An arginine juts from a helix near the C-terminal end of the target, a metallo-beta-lactamase domain-containing protein from unclassified Euryarchaeota. It lay among aromatic and acidic residues, at a site that a nanobody was modelled to cover. All structures and binding changes described here were computed, and none was measured in the lab.

Target sequence: MNGIIILKSSVEWSAGGITLSVTHSPGHAPGHCTFHGHGVYHAGDLLFTAASGRVDLPGSDPTAQWWSVLFARGILRDLPQDWRLIPGHRYDWIDGSTPDWVSVAEALAHNYALNARELEVFKNLPFQRFDDDIAA

Starting nanobody: EVKLVESGGGLVQPGGSLRLSCAASGSSEPLIKMGWYRQTPGKQRDLVADISKDGSTKYGDSVKGRFTISRDNTKNTVYLQMNSLKPEDTAVYYCYGMRDRYSIYWGQGTQVTVSS

Predicted complex (target, then binder):
Amino acid sequence: MNGIIILKSSVEWSAGGITLSVTHSPGHAPGHCTFHGHGVYHAGDLLFTAASGRVDLPGSDPTAQWWSVLFARGILRDLPQDWRLIPGHRYDWIDGSTPDWVSVAEALAHNYALNARELEVFKNLPFQRFDDDIAA
Amino acid sequence: EVKLVESGGGLVQPGGSLRLSCAASGSSEPLIKMGWYRQTPGKQRDLVADISKDGSTKYGDSVKGRFTISRDNTKNTVYLQMNSLKPEDTAVYYCYGMRDRYSIYWGQGTQVTVSS
């Protein structure tokens, strides 16, 4: 373990007989977390079914979002592939439907953010480009 | 269901021109943004150009001044005029469109090859 620089870690949280792993996942917002356990991955605004939440708001950090997505990819690869990834907001899937969730396997195969291999690729994804939201 | 159909790719000599077209179907409203990304082997897709519903344009640095994007909202169609083509423009060109900020649709891609 390389000290604070690599200290994205999951911690367990338990209530009412349910145990979830909680991961700090800054980028969209500094306090953003994901939660997973019991067949689900609650992605919040880190990941939608095919996309990743905006990072152009006050307090957002595009580089942090990218590292949080990379960390999430590692988690998702190790989960049972039939678990459900549940986004914080419903947007279109790659086939034009608007599902409440996709499987972990589907997200790993098709989510554009999970499949970006470099920070610059991530930043140039259509949903992370903010030209229409920024005055000239 | 939004569908995008591209046309206009092909083989061309350096210095030549091509015009790509992409028609969107399955949306009653014009898409908020349409454009092209391109992909060379071993690399991920890069922005070529896009144009929003209101006509605002953005171009990748390597194509500024040589490529022109336009759209016809009544046909829900986007066009890319590619002039002064260079071998490094060789790629698969993918039309894309956005119904909203996070809902992205892609065409199947059209090959553009610039070779003497």
């Amino acid at each position: 373990m390389n000290g604070i620089i690599i200290l994205k870690s999951s911690v367990e949280w338990s209530a009412g007989g349910i145990t979830l792993s909680v991961t700090h996942s800054p980028g969209h917002a500094p306090g953003h977390c994901t939660f997973h356990g019991h067949g689900v991955y609650h992605a919040g605004d880190l990941l939608f079914t095919a996309a990743s939440g905006r990072v152009d708001l006050p307090g957002s950090d595009p580089t942090a979002q990218w590292w949080s997505v990379l960390f999430a990819r590692g988690i998702l690869r190790d989960l049972p592939q039939d678990w459900r990834l549940i986004p914080g907001h419903r947007y279109d899937w790659i086939d034009g439907s608007t599902p409440d969730w996709v499987s972990v396997a589907e997200a790993l195969a098709h989510n554009y953010a999970l499949n970006a291999r470099e920070l610059e690729v991530f930043k140039n994804l259509p949903f992370q480009r903010f030209d229409d939201d920024i005055a000239a | 269901e939004v569908k995008l159909v591209e046309s206009g790719g092909g083989l061309v000599q350096p210095g030549g021109s091509l015009r790509l077209s992409c028609a969107a179907s399955g949306s009653s409203e014009p898409l908020i943004k349409m454009g092209w990304y391109r992909q060379t082997p071993g690399k991920q897709r890069d922005l070529v150009a896009d144009i929003s519903k209101d006509g605002s344009t953005k171009y990748g640095d390597s194509v500024k001044g040589r490529f022109t994007i336009s759209r016809d909202n009544t046909k829900n169609t986007v066009y890319l005029q590619m002039n002064s083509l260079k071998p490094e423009d060789t790629a698969v060109y993918y039309c894309y469109g956005m119904r909203d900020r996070y809902s992205i649709y892609w065409g199947q891609g059209t090959q553009v090859t610039v070779s003497s």

Numbering runs sequentially along each chain, without an antibody scheme. The arginine, target R129, formed a salt bridge with nanobody D50. Nanobody framework residues lay along target Y112 to P126, while CDR3 reached target F48, Y91, D92 and F127. Each trial mutated the best design so far and was compared with it.

## Trial 1: Y102E

Y102E, in CDR3, was predicted to diminish binding. The tyrosine had nestled among target F48, A51, G53, Y91 and F127 and hydrogen-bonded to the backbone of target R54. Glutamate kept only F48 and Y91, and a small, charged side chain probably suited this aromatic pocket poorly.

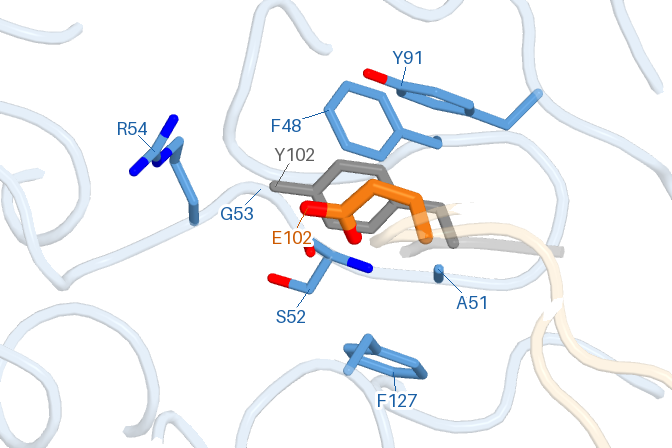
Y102E near target F48, Y91 and F127, with the old side chain gray, the new one orange and target residues blue. Here and below, any dashes link polar atoms that lie close in one sampled model; the discussion ignores those that don't recur across predictions.

## Trial 2: M98W

The CDR3 mutation M98W was predicted to be severely damaging. Methionine had rested on target P126. With tryptophan, the complex could not be modelled reliably, so crowding by the large ring was only a plausible explanation.

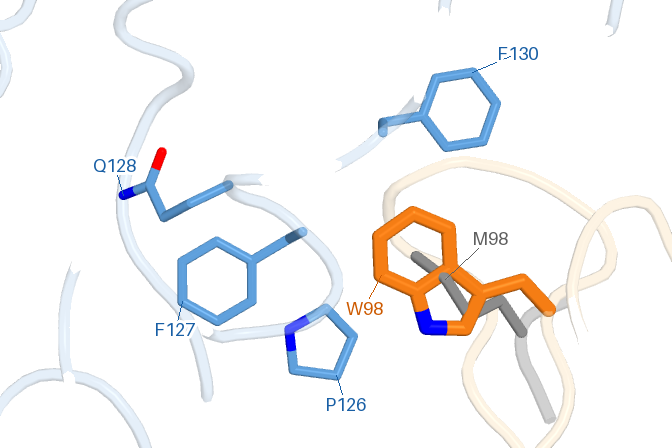
M98W beside target P126, F127, Q128 and F130.

## Trial 3: Y102L and Y105R

Together, Y102L and Y105R in CDR3 were predicted to diminish binding. Leucine still touched target F48, Y91 and F127, but lost A51, G53 and the backbone hydrogen bond. R105 replaced a hydrogen bond to target D92 with a salt bridge and gave up target G96. A less well filled pocket may have been the cost, though neither mutation was tried alone.

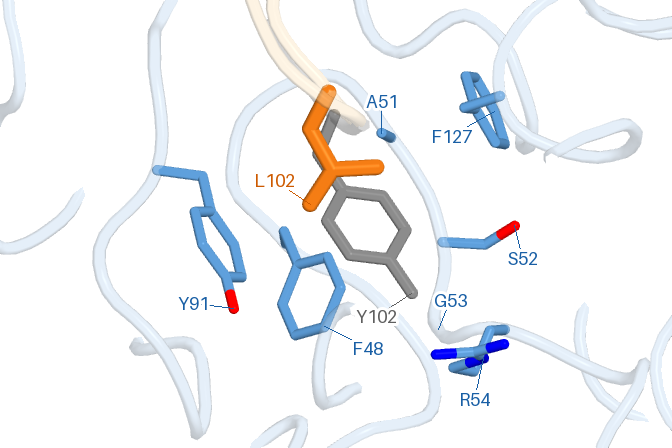
Y102L among target F48, A51, Y91 and F127.

## Trial 4: Y102D

A large loss of binding was predicted for Y102D. No dependable structure emerged to show what became of the tyrosine's contacts. Aspartate carries glutamate's charge on a shorter chain, and presumably filled the aromatic pocket even less well.

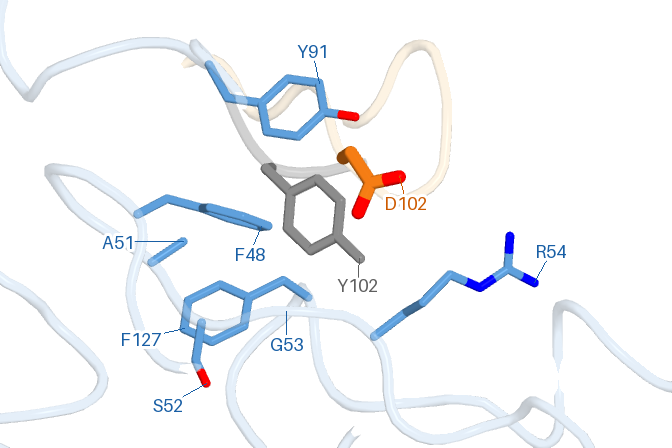
Y102D with target F48, R54, Y91 and F127.

## Trial 5: K53I

K53I, in CDR2, was predicted to boost binding, and it was carried forward. Lysine had made no consistent contact, and isoleucine only grazed target I134. Nearby, nanobody I32 gained target A135, while in CDR3, R99 lost its salt bridge to target D92. A nonpolar side chain may have sat more comfortably by this hydrophobic stretch, but so light a touch did not fully explain the gain.

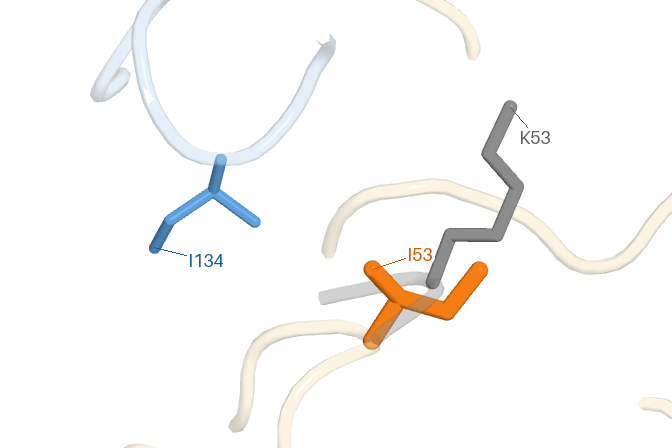
K53I next to target I134.

## Trial 6: R101E and Y102N

The CDR3 pair R101E and Y102N was predicted to be damaging. Arginine had formed salt bridges with target D56 and D132 and lain against F127 and F130. Glutamate lost these, touching only target R54 and Y91. N102 kept a hydrogen bond to the backbone of target S52 but let go of A51 and F127. The salt bridge from nanobody D50 to target R129 also disappeared. Either mutation could have been responsible.

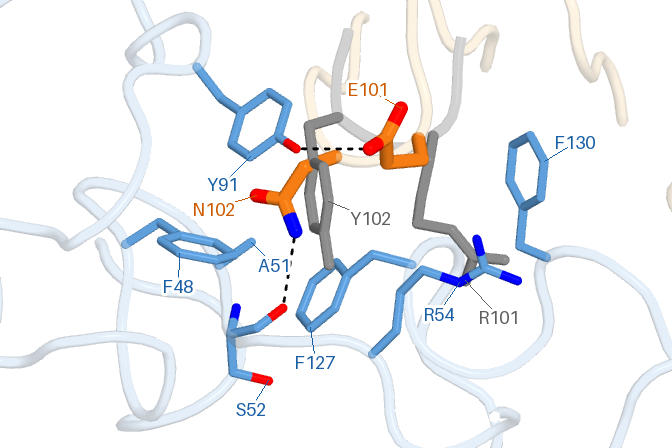
R101E and Y102N near target R54, Y91, F127 and F130.

## Trial 7: R101K and I104L

Combining R101K with I104L in CDR3 was predicted to diminish binding. Lysine kept the positive charge but lost arginine's salt bridges and backbone hydrogen bonds, touching only target F130 and A136. L104 retained target P126 and F127 and added Y112. The lost contacts pointed toward position 101, although this trial could not separate the two.

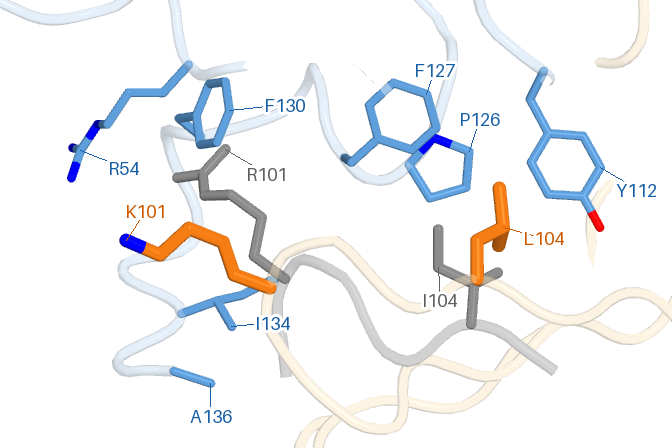
R101K and I104L with target Y112, P126, F127, F130 and A136.

## Trial 8: D100M

D100M, in CDR3, was predicted to be tolerated, with no real gain, and was not kept. Aspartate and methionine each merely brushed target F130, so the side chain seemed to matter little here.

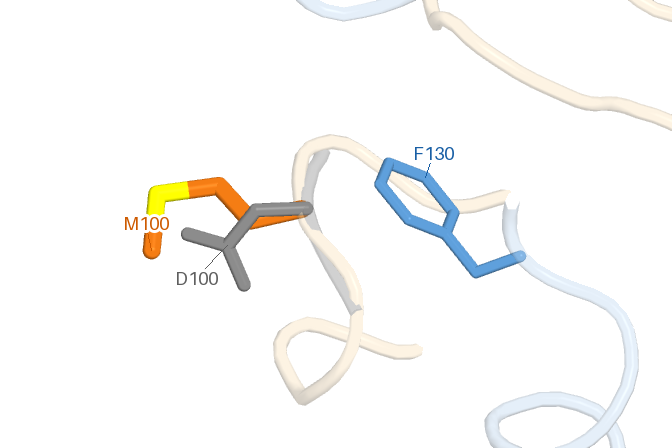
D100M beside target F130.

## Trial 9: K58Y and D100R

K58Y in CDR2 and D100R in CDR3 were together predicted to be advantageous, and both were carried forward. Lysine had scarcely reached target R129, whereas tyrosine lay against it. Replacing a like charge with a neutral side chain could have made a better neighbour for the arginine. R100 only skimmed target D92 and F130, but credit could not be assigned to either mutation alone.

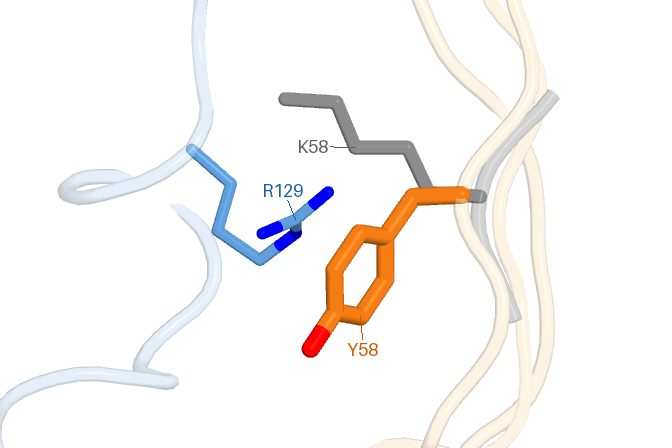
K58Y next to target R129.

## Trial 10: Y58Q

Predicted binding was essentially unchanged by Y58Q, and tyrosine stayed. Glutamine also lay against target R129 and added a hydrogen bond to it. The position apparently did not require an aromatic ring.

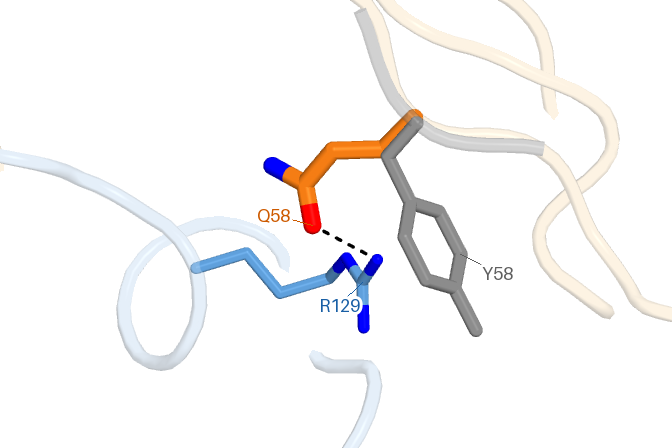
Y58Q beside target R129.

## Trial 11: R101W

R101W was predicted to be tolerated, without displacing the best design so far. Tryptophan gave up the salt bridges to target D56 and D132, but kept the hydrogen bond to the F127 backbone and spread over target F127, R129, F130, D131, I134 and A135. It also removed a positive charge from beside target R54. Broad packing seemed able to compensate for the lost charge pairs.

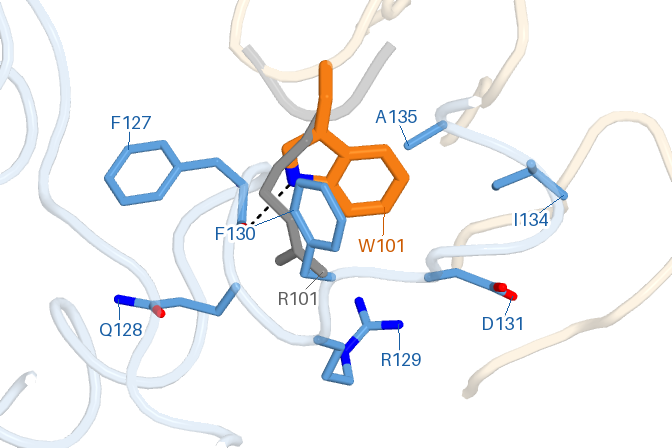
R101W among target F127, R129, F130, I134 and A135.

## Trial 12: M98L

A boost in binding was predicted for M98L, which joined the best design so far. Methionine had by then been touching target P126 and F130, and leucine kept both and added R129. Its compact, branched shape may have fitted a space too tight for tryptophan, with less flexibility to lose than methionine.

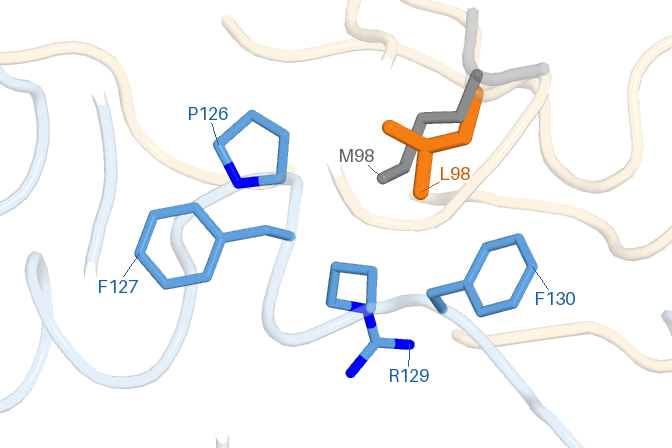
M98L with target P126, F127, R129 and F130.

## Trial 13: I104L

On its own, I104L was predicted to be neutral, and it was not kept. Leucine held target Y112 and P126 but lost F127, and nanobody L98 slipped off target R129. Either aliphatic side chain appeared adequate, which pointed further to R101K as the problem in trial 7.

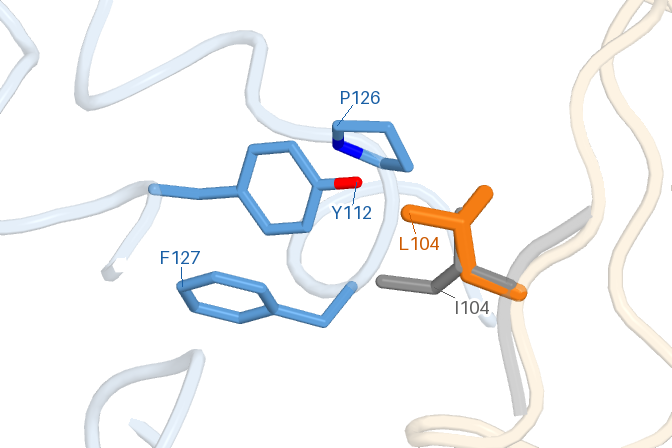
I104L near target Y112, P126 and F127.

## Trial 14: Y58F and R100K

Y58F and R100K were jointly predicted to be tolerated, bringing no advance, and neither was retained. Phenylalanine lay against target R129 as tyrosine had, suggesting that the hydroxyl was dispensable. Lysine, like arginine, made only glancing contact with target F130.

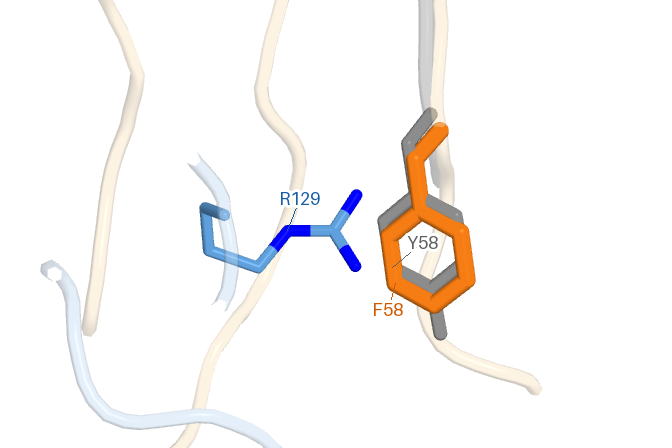
Y58F beside target R129.

## Trial 15: R101K

R101K alone was predicted to diminish binding sharply. Lysine again touched only target F130 and A136, losing the salt bridges to D56 and D132 and both the packing and the backbone hydrogen bond at F127. Nanobody K33 and L47 also came away from target R129. Positive charge was evidently not enough. Arginine and tryptophan share a flat, hydrogen-bond-donating group that lysine lacks, which may explain their hold on F127.

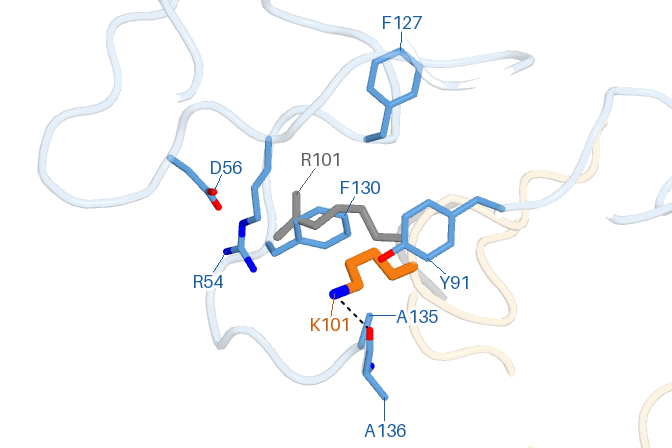
R101K with target R54, D56, F127, F130 and A136.

## Trial 16: R100G

Removing the side chain with R100G left predicted binding about the same, and arginine stayed. Both residues only grazed target F130. This hinted that the gain in trial 9 had come from position 58, or possibly from removing the aspartate, rather than from adding arginine.

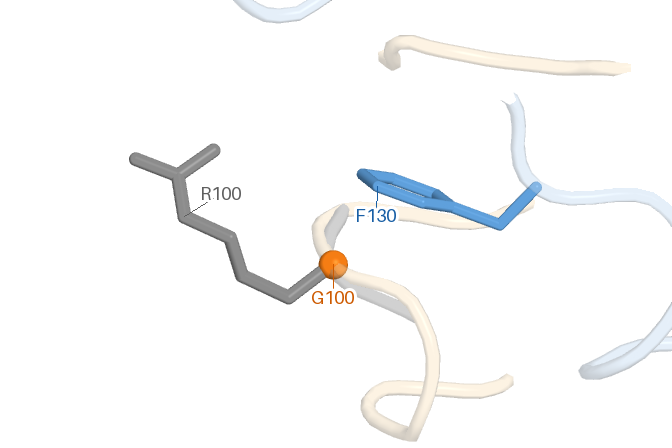
R100G next to target F130.

## The final design and what the target wants

The best design overall came from trial 12 and carried K53I, K58Y, M98L and D100R. It was predicted to bind far better than the start, with a confidently modelled interface.

Final nanobody: EVKLVESGGGLVQPGGSLRLSCAASGSSEPLIKMGWYRQTPGKQRDLVADISIDGSTYYGDSVKGRFTISRDNTKNTVYLQMNSLKPEDTAVYYCYGLRRRYSIYWGQGTQVTVSS

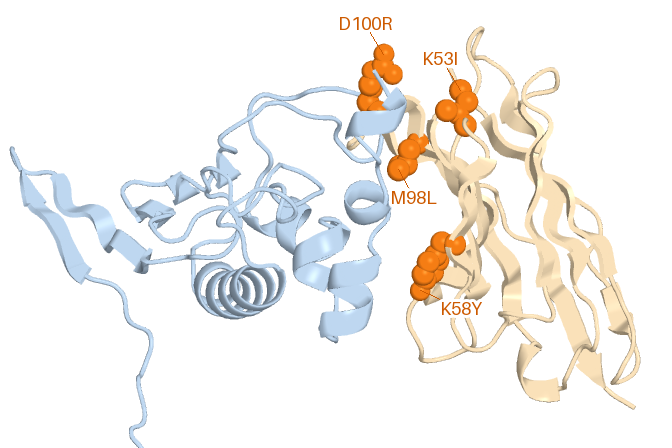
The whole final complex, with the target pale blue, the nanobody pale orange and side chains that differ from the start as orange spheres.

The predictions favored a nanobody whose CDR3 covered the target's aromatic residues. Position 102 was best as tyrosine, in the pocket of target F48, A51, Y91 and F127. Position 101 needed a large, flat hydrogen-bond donor, arginine or tryptophan, against target F127 and F130. Medium aliphatic side chains suited the surface around target P126, with leucine at 98 and isoleucine or leucine at 104.

Around target R129, the favored designs kept the salt bridge from nanobody D50 and had a neutral tyrosine, phenylalanine or glutamine at 58. Isoleucine was preferred to lysine at 53, while position 100 accepted very different side chains. Nanobody Y37, Q44, S103 and W106 supplied hydrogen bonds in both the starting and final models but were never varied.

The predictions argued against tryptophan at 98, lysine at 101 and acidic residues at 102. Leucine or asparagine at 102 and glutamate at 101 also fared poorly, though only in paired mutations.